Student: The target is the ribosomal processing cysteine protease Prp: MIKVTVFRNDNGICKGFQCMGHAGYAGFGQDIVCAAVSVLVVNTINSIEEFTDDAIACEVKEENGDVKLEFTADISNESRLLVESMLLGLRGVEQEYGKDFIVIED

The starting binder is a nanobody: QVQLQESGGGLVQPGGSLRLSCAASGSISSIKAMGWYRQVPGKERELVATIGLVGRKNFADSARGRFTISRGNAKNTVYLQMNNLKPEDTAVYYCWSRLGRRRGSETWGQGTQVTVSS

This is the structural model for those sequences.
């Protein structure tokens, strides 16, 4: 099971997110749930890094690909949109494959 | 407060290969992208290749297909594998990193000479 967690302040503003775990949908190298989630998360982080000036801290565990991103200052409108785009895609994966493989905690 | 130390430069014949290494020390938790630029005397530094936090790579056209860039797992290191070297690749190669916030947050190594000559 993959767990995606979104961190928000009291006003609902995103402070960061993390993606941890393994879906277990198929054998190693053929898990389409893991692949779909990884592309969505990685592309979002790359887009924030490339297209915004937001201050971020990013941790990646190389052995399993677990990732955490935190906004260390105020999140830009551009980054808010990018995170919502990522969540739209992740909810689609959750709907298609079910909560045995991916859970989104927002 | 990040310091970058290059190694691996030298003299090589056309068609040869070199592997450059760069190690970061100091406040390494603030490092975002890392990469390599090069400079021919009398010209401005030019991009060779960069690699981001989650592995996104960018290459100058002159390097694409001949050079590869990688980043060390648990270490704040970046590597440039240069294959099929040409005399035009002769330059001082500088390790580069972007720290913290994008604006004004770059640091540079001291450079390592690469010379491609018969």
């Amino acid at each position: 099971m993959i767990k995606v967690t979104v961190f928000r302040n009291d006003n609902g503003i995103c402070k960061g997110f993390q993606c941890m775990g393994h879906a277990g949908y198929a054998g190693f190298g053929q898990d389409i749930v893991c692949a779909a989630v990884s592309v969505l998360v990685v592309n979002t982080i790359n887009s924030i890094e490339e297209f915004t000036d937001d201050a971020i801290a990013c941790e990646v565990k190389e052995e399993n690909g677990d990732v955490k991103l935190e906004f260390t200052a105020d999140i830009s409108n551009e980054s808010r949109l990018l995170v919502e785009s990522m969540l739209l895609g992740l909810r689609g994966v959750e709907q298609e494959y079910g909560k045995d493989f991916i859970v989104i905690e927002d | 407060q990040v310091q970058l130390q290059e190694s691996g430069g030298g003299l090589v014949q056309p068609g040869g290969s070199l592997r450059l290494s760069c190690a970061a020390s100091g406040s390494i938790s603030s490092i975002k992208a890392m990469g390599w630029y090069r400079q021919v005397p009398g010209k401005e530094r030019e991009l060779v290749a960069t690699i981001g936090l989650v592995g996104r790579k960018n290459f100058a056209d002159s390097a694409r297909g001949r050079f590869t860039i990688s980043r060390g797992n648990a270490k704040n290191t970046v590597y440039l594998q240069m294959n099929n070297l040409k005399p035009e690749d002769t330059a001082v190669y500088y390790c580069w990193s972007r720290l913290g916030r994008r604006r004004g947050s770059e640091t540079w190594g001291q450079g390592t000479q690469v010379t491609v000559s018969s």

Where is the site?

Tutor: It spans a helical stretch of the target from V42 to F51, the loop from T52 to D54, and strand residues including I56 and C58. Numbering is sequential along each chain, with no antibody scheme. Every structure and effect here is a computed prediction, unconfirmed by experiment. The starting nanobody has no reliable placement on the target.

Student: What does the first step, A33P/R56L, do?

Tutor: It is expected to give a weaker binder. With these swaps in CDR1 and CDR2 the placement stays uncertain, so contacts offer no explanation.

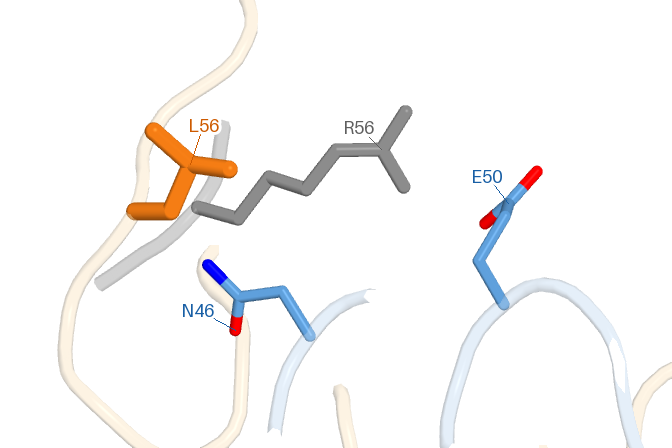
R56L near target N46 and E50, with the old side chain gray, the new one orange and target residues blue. The close-ups each come from a single predicted structure, whose polar contacts are dashed; the discussion ignores those that don't recur across predictions.

Student: And G52R, in CDR2?

Tutor: Expect weaker binding. Replacing glycine with a long, positive side chain leaves the nanobody without a settled position.

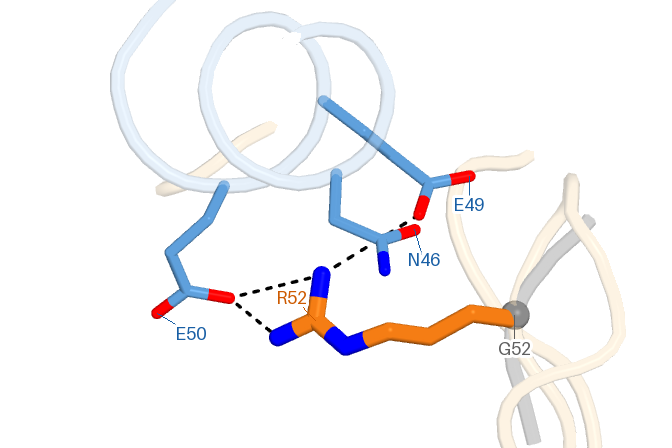
G52R near target N46, E49 and E50.

Student: What about G52R/R101H/R102P?

Tutor: This is also expected to be a weaker binder. It additionally removes two CDR3 arginines, but there is still no trustworthy interface to interpret.

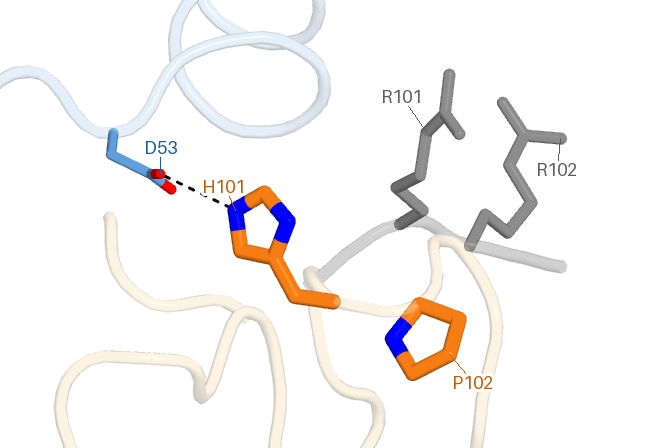
R101H/R102P near target D53, with the old binder overlaid on the new pose.

Student: What does A33P do alone?

Tutor: The result is expected to be a stronger binder, and becomes the parent sequence. A defined pose appears, with P33 resting against target E49. Proline restricts the backbone, so it may hold CDR1 in a suitable shape.

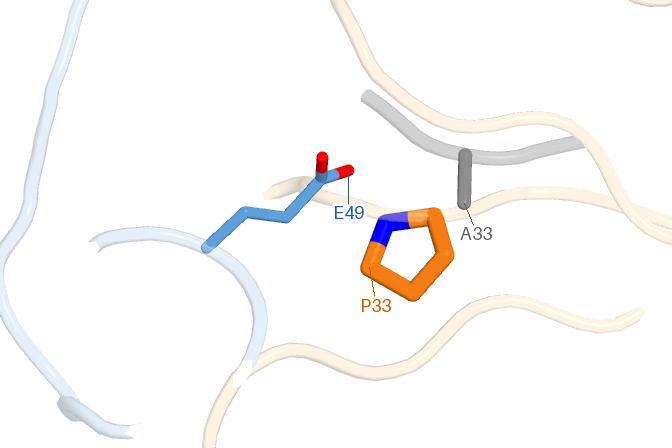
A33P beside target E49.

Student: How about K32R/R101W?

Tutor: A much weaker binder is expected. In the parent, K32 in CDR1 hydrogen-bonds to the backbone of target T52 and D54, while R101 lies against target E50, F51 and T52. The variant loses its reliable pose. Tryptophan may fit poorly there, but the two swaps cannot be separated.

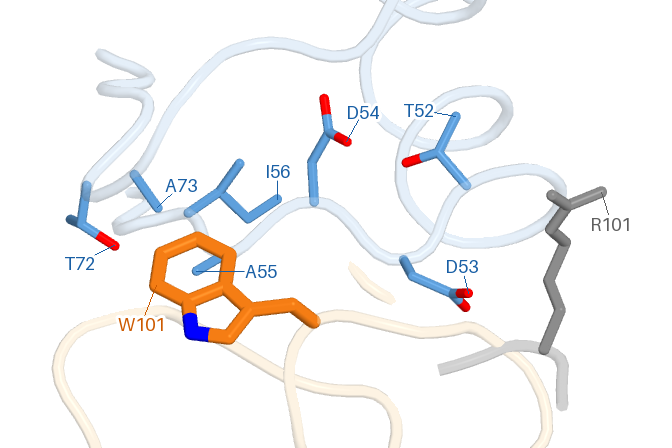
R101W overlaid on the earlier pose, near target T52, D53 and D54.

Student: And R101G?

Tutor: It is expected to be a stronger binder, so it is carried forward. G101 keeps the backbone hydrogen bond to target D53 and adds one to the backbone of target T52. The binder's R102 now lies against target E50 and F51, with a backbone bond to E50. In this parent, glycine may let CDR3 settle closer.

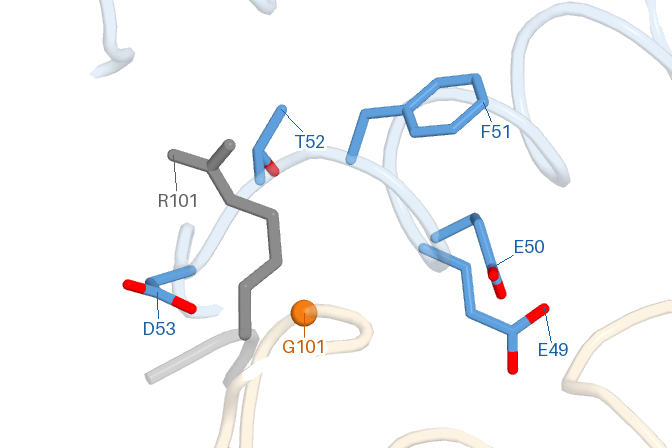
R101G beside target E49 through D53.

Student: What happens with G52T/R98M?

Tutor: Expected binding is far weaker. The binder's G52 only grazes target E49, but R98 in CDR3 bonds to that residue's backbone and forms a salt bridge with target E50. Methionine can replace neither bond, which may be why the pose becomes uncertain, though threonine could contribute.

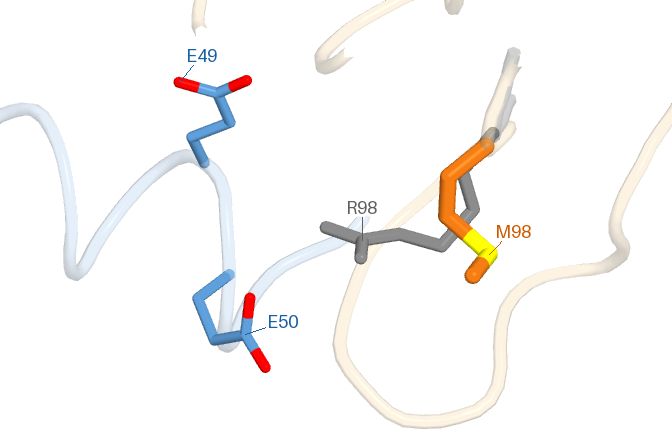
R98M near target E49 and E50.

Student: And S29G/R98K/G101A?

Tutor: That should be a weaker binder, by the prediction. Position 29 in CDR1 has only faint contacts either way. K98 keeps the charge but finds no steady partner. A101 touches target F51 and T52, while the binder's R102 loses its hold on target E50 and F51. Either CDR3 swap could be responsible.

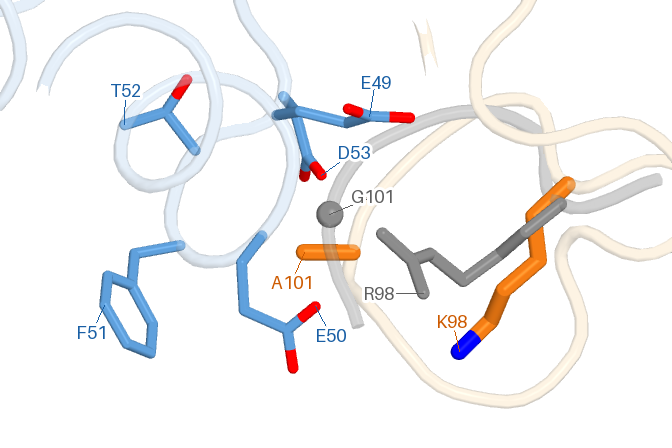
R98K/G101A beside target E49 through D53.

Student: What about S29L/L53K/G101N?

Tutor: It is expected to be a far weaker binder, with no dependable pose. L53 in CDR2 normally nestles against target E49, I56 and C58. A charged lysine plausibly suits that largely nonpolar patch badly, although three positions change together.

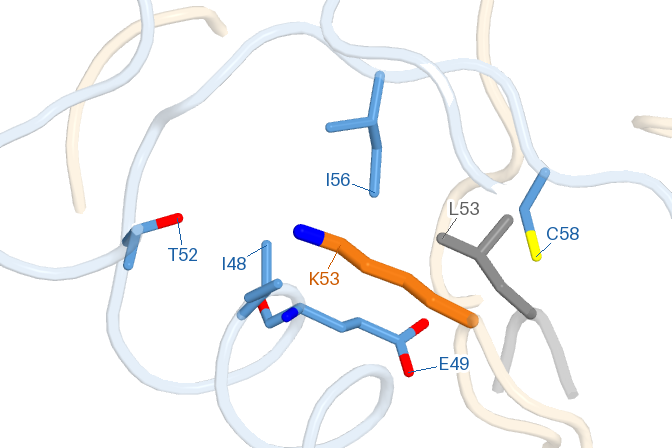
L53K overlaid on the earlier pose, near target E49, I56 and C58.

Student: How does G52R/V54S/L99S fare?

Tutor: This one is expected to be a stronger binder and becomes the parent sequence. R52 lies along target N46 and forms salt bridges with target E49 and E50. S54, also in CDR2, keeps valine's contact with target I45 and adds a hydrogen bond to N46. Position 99 in CDR3 has no steady contact before or after. The new polar pairings probably outweigh the binder's R98 losing its bond to the target backbone. Since G52R alone was unfavorable earlier, any benefit seems to depend on its surroundings.

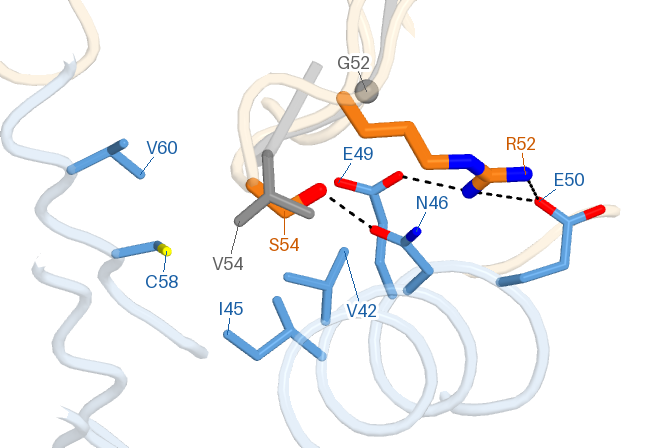
G52R/V54S near target I45, N46, E49 and E50.

Student: And S54K?

Tutor: Expect a much weaker binder. Serine's contacts with target I45 and N46 give way to an uncertain pose. Lysine is probably too long for this spot.

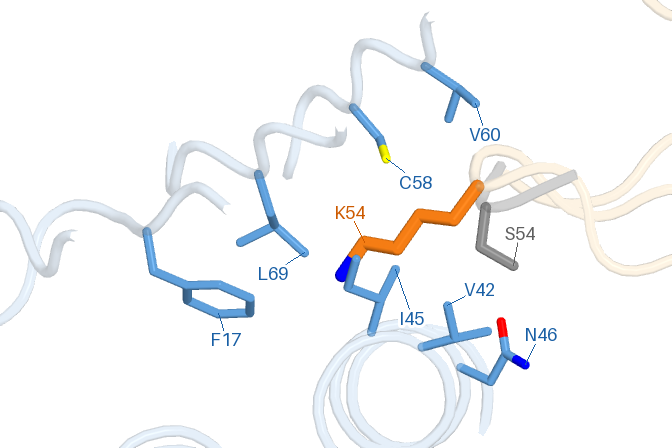
S54K overlaid on the earlier pose, near target V42, I45 and N46.

Student: What does K32R/R56Y do?

Tutor: The pair is expected to make a stronger binder, and both are kept. Lysine bonds to the backbone of target T52 and D54, and R32 reaches those of I48 and E49 too. Its guanidinium group can serve several carbonyls where a helix ends. Y56 rests on target V42 and N46, which arginine only brushed. The binder's G101 loses its bond to target T52, and neither swap can claim the gain alone.

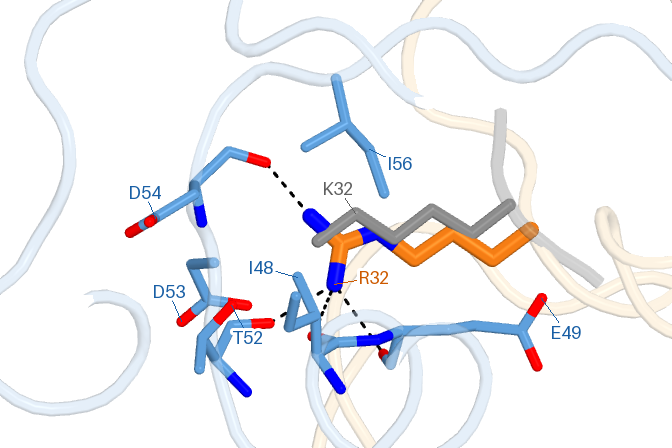
K32R beside target I48, E49, T52, D53 and D54.

Student: What about P33L/R52N/L53R?

Tutor: A far weaker binder is expected, and the placement becomes unreliable. This removes the proline against target E49, the salt bridges to E49 and E50, and the leucine on I56 and C58. Any of these losses could matter.

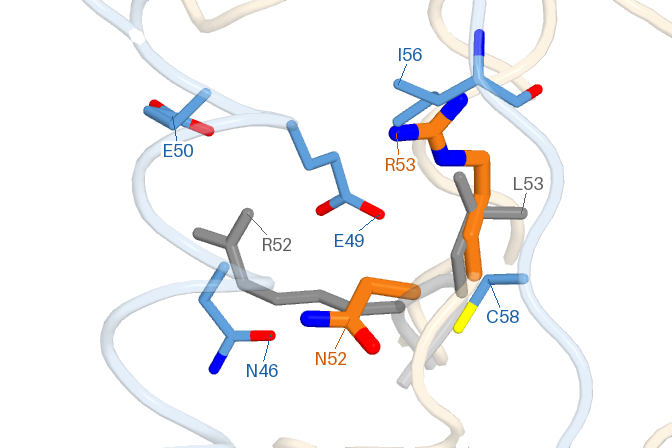
R52N/L53R overlaid on the earlier pose, near target N46, E49, E50, I56 and C58.

Student: And Y56I?

Tutor: It is expected to bind more weakly. Isoleucine still touches target V42 but no longer N46, suggesting that the broad ring covers this helix face better.

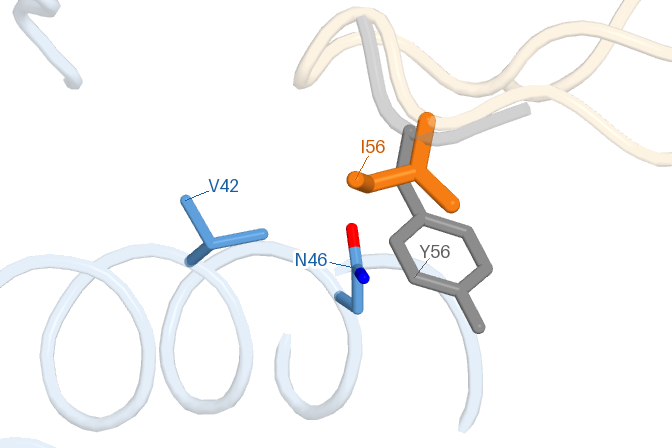
Y56I beside target V42 and N46.

Student: How about P33A/S54V?

Tutor: Restoring these starting residues is expected to give a much weaker binder, without a settled pose. Proline's contact with target E49 and serine's bond to target N46 both go. Valine was compatible with a pose earlier, so I suspect the missing proline, without proof.

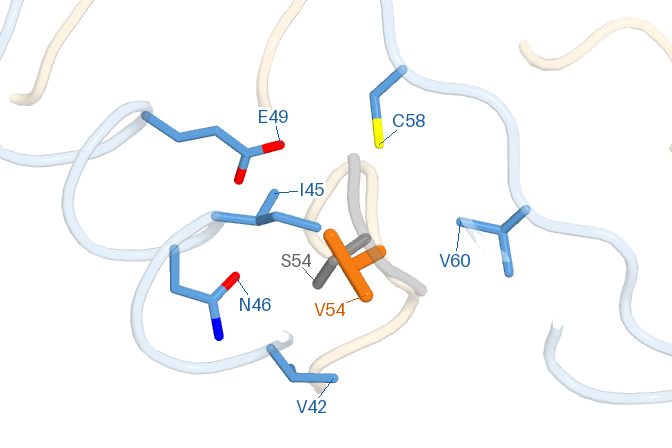
S54V near target I45, N46 and E49.

Student: What happens with R98F?

Tutor: The expectation is a weaker binder. Phenylalanine loses the salt bridge with target E50 and makes no steady contact. The binder's R102 also leaves E50, bonding to target F51 and D53 instead. Arginine at 98 seems to help anchor CDR3.

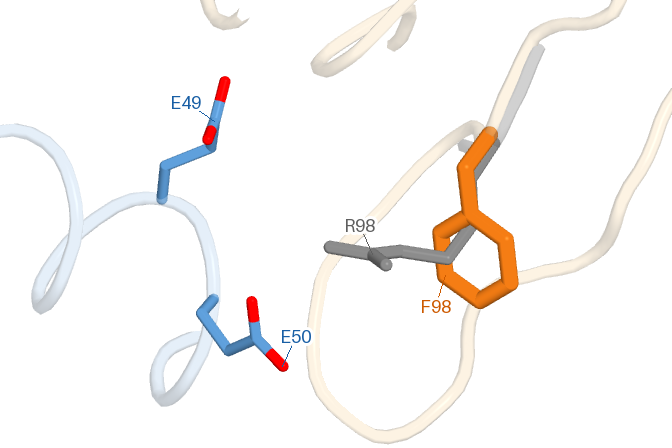
R98F near target E49 and E50.

Student: And S54Y?

Tutor: It is expected to be a far weaker binder. The pose shifts, with tyrosine touching target V42 in place of I45 and N46. The binder's I31 gains contact with target I45 and C58, but R32 loses its bonds to target E49 and T52. As with lysine, bulk is the likely problem.

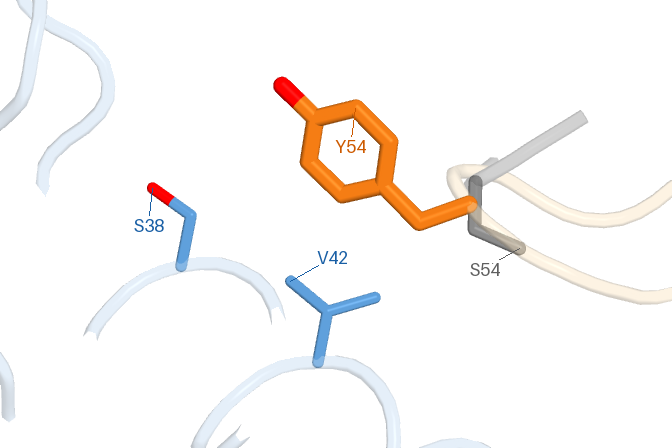
S54Y near target S38 and V42, with the old binder overlaid on the new pose.

Student: What about G101R?

Tutor: Expected binding is about the same, and the parent sequence stays. Arginine keeps the backbone bond to target D53 and touches F51, T52 and D53, while the binder's R32 loses its contact with D53. Glycine's earlier advantage apparently depends on the rest of the sequence.

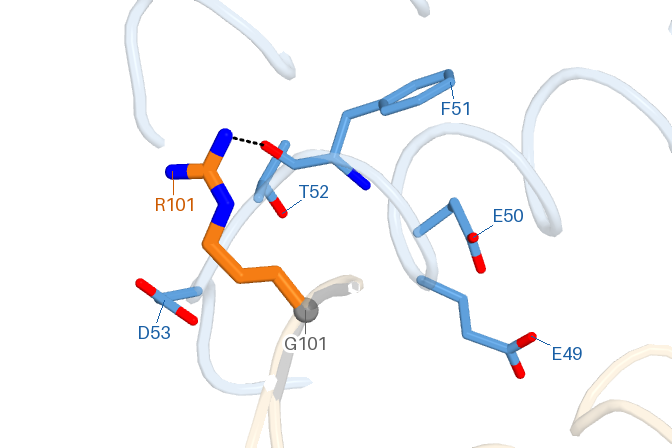
G101R beside target E49 through D53.

Student: And P33S?

Tutor: That is expected to be a much weaker binder, even though serine hydrogen-bonds to target E49. The contacts alone don't explain it, but losing proline's backbone restraint might.

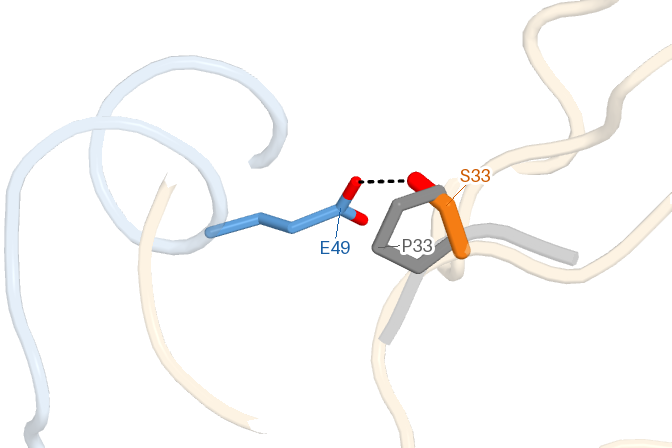
P33S beside target E49.

Student: Which design comes out best overall?

Tutor: The one carrying K32R/A33P/G52R/V54S/R56Y/L99S/R101G. It is expected to be a far stronger binder than the start, with a confidently predicted interface: QVQLQESGGGLVQPGGSLRLSCAASGSISSIRPMGWYRQVPGKERELVATIRLSGYKNFADSARGRFTISRGNAKNTVYLQMNNLKPEDTAVYYCWSRSGGRRGSETWGQGTQVTVSS

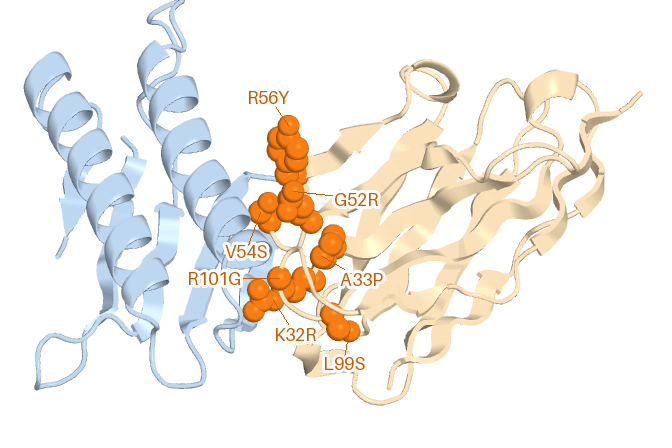
The final complex, with the target pale blue, the binder pale orange and side chains that differ from the start as orange spheres.

Student: So what does this target want from a binder?

Tutor: The predictions favor arginines at binder positions 52 and 98 to pair with the target's E49 and E50, and at 32 to bond with the backbone around the helix end. They favor proline at 33, leucine at 53 against target I56 and C58, a small polar serine at 54 beside target I45 and N46, and tyrosine at 56 over target V42 and N46. The binder's R102 adds contact with target E50 and F51, and framework N73 bonds to the backbone of target C58. Position 101 bonds through its backbone and accepts glycine or arginine in this design.

They argue against replacing P33 or R98, against bulk at 54 and, less certainly because those swaps never come alone, against positive charge at 53.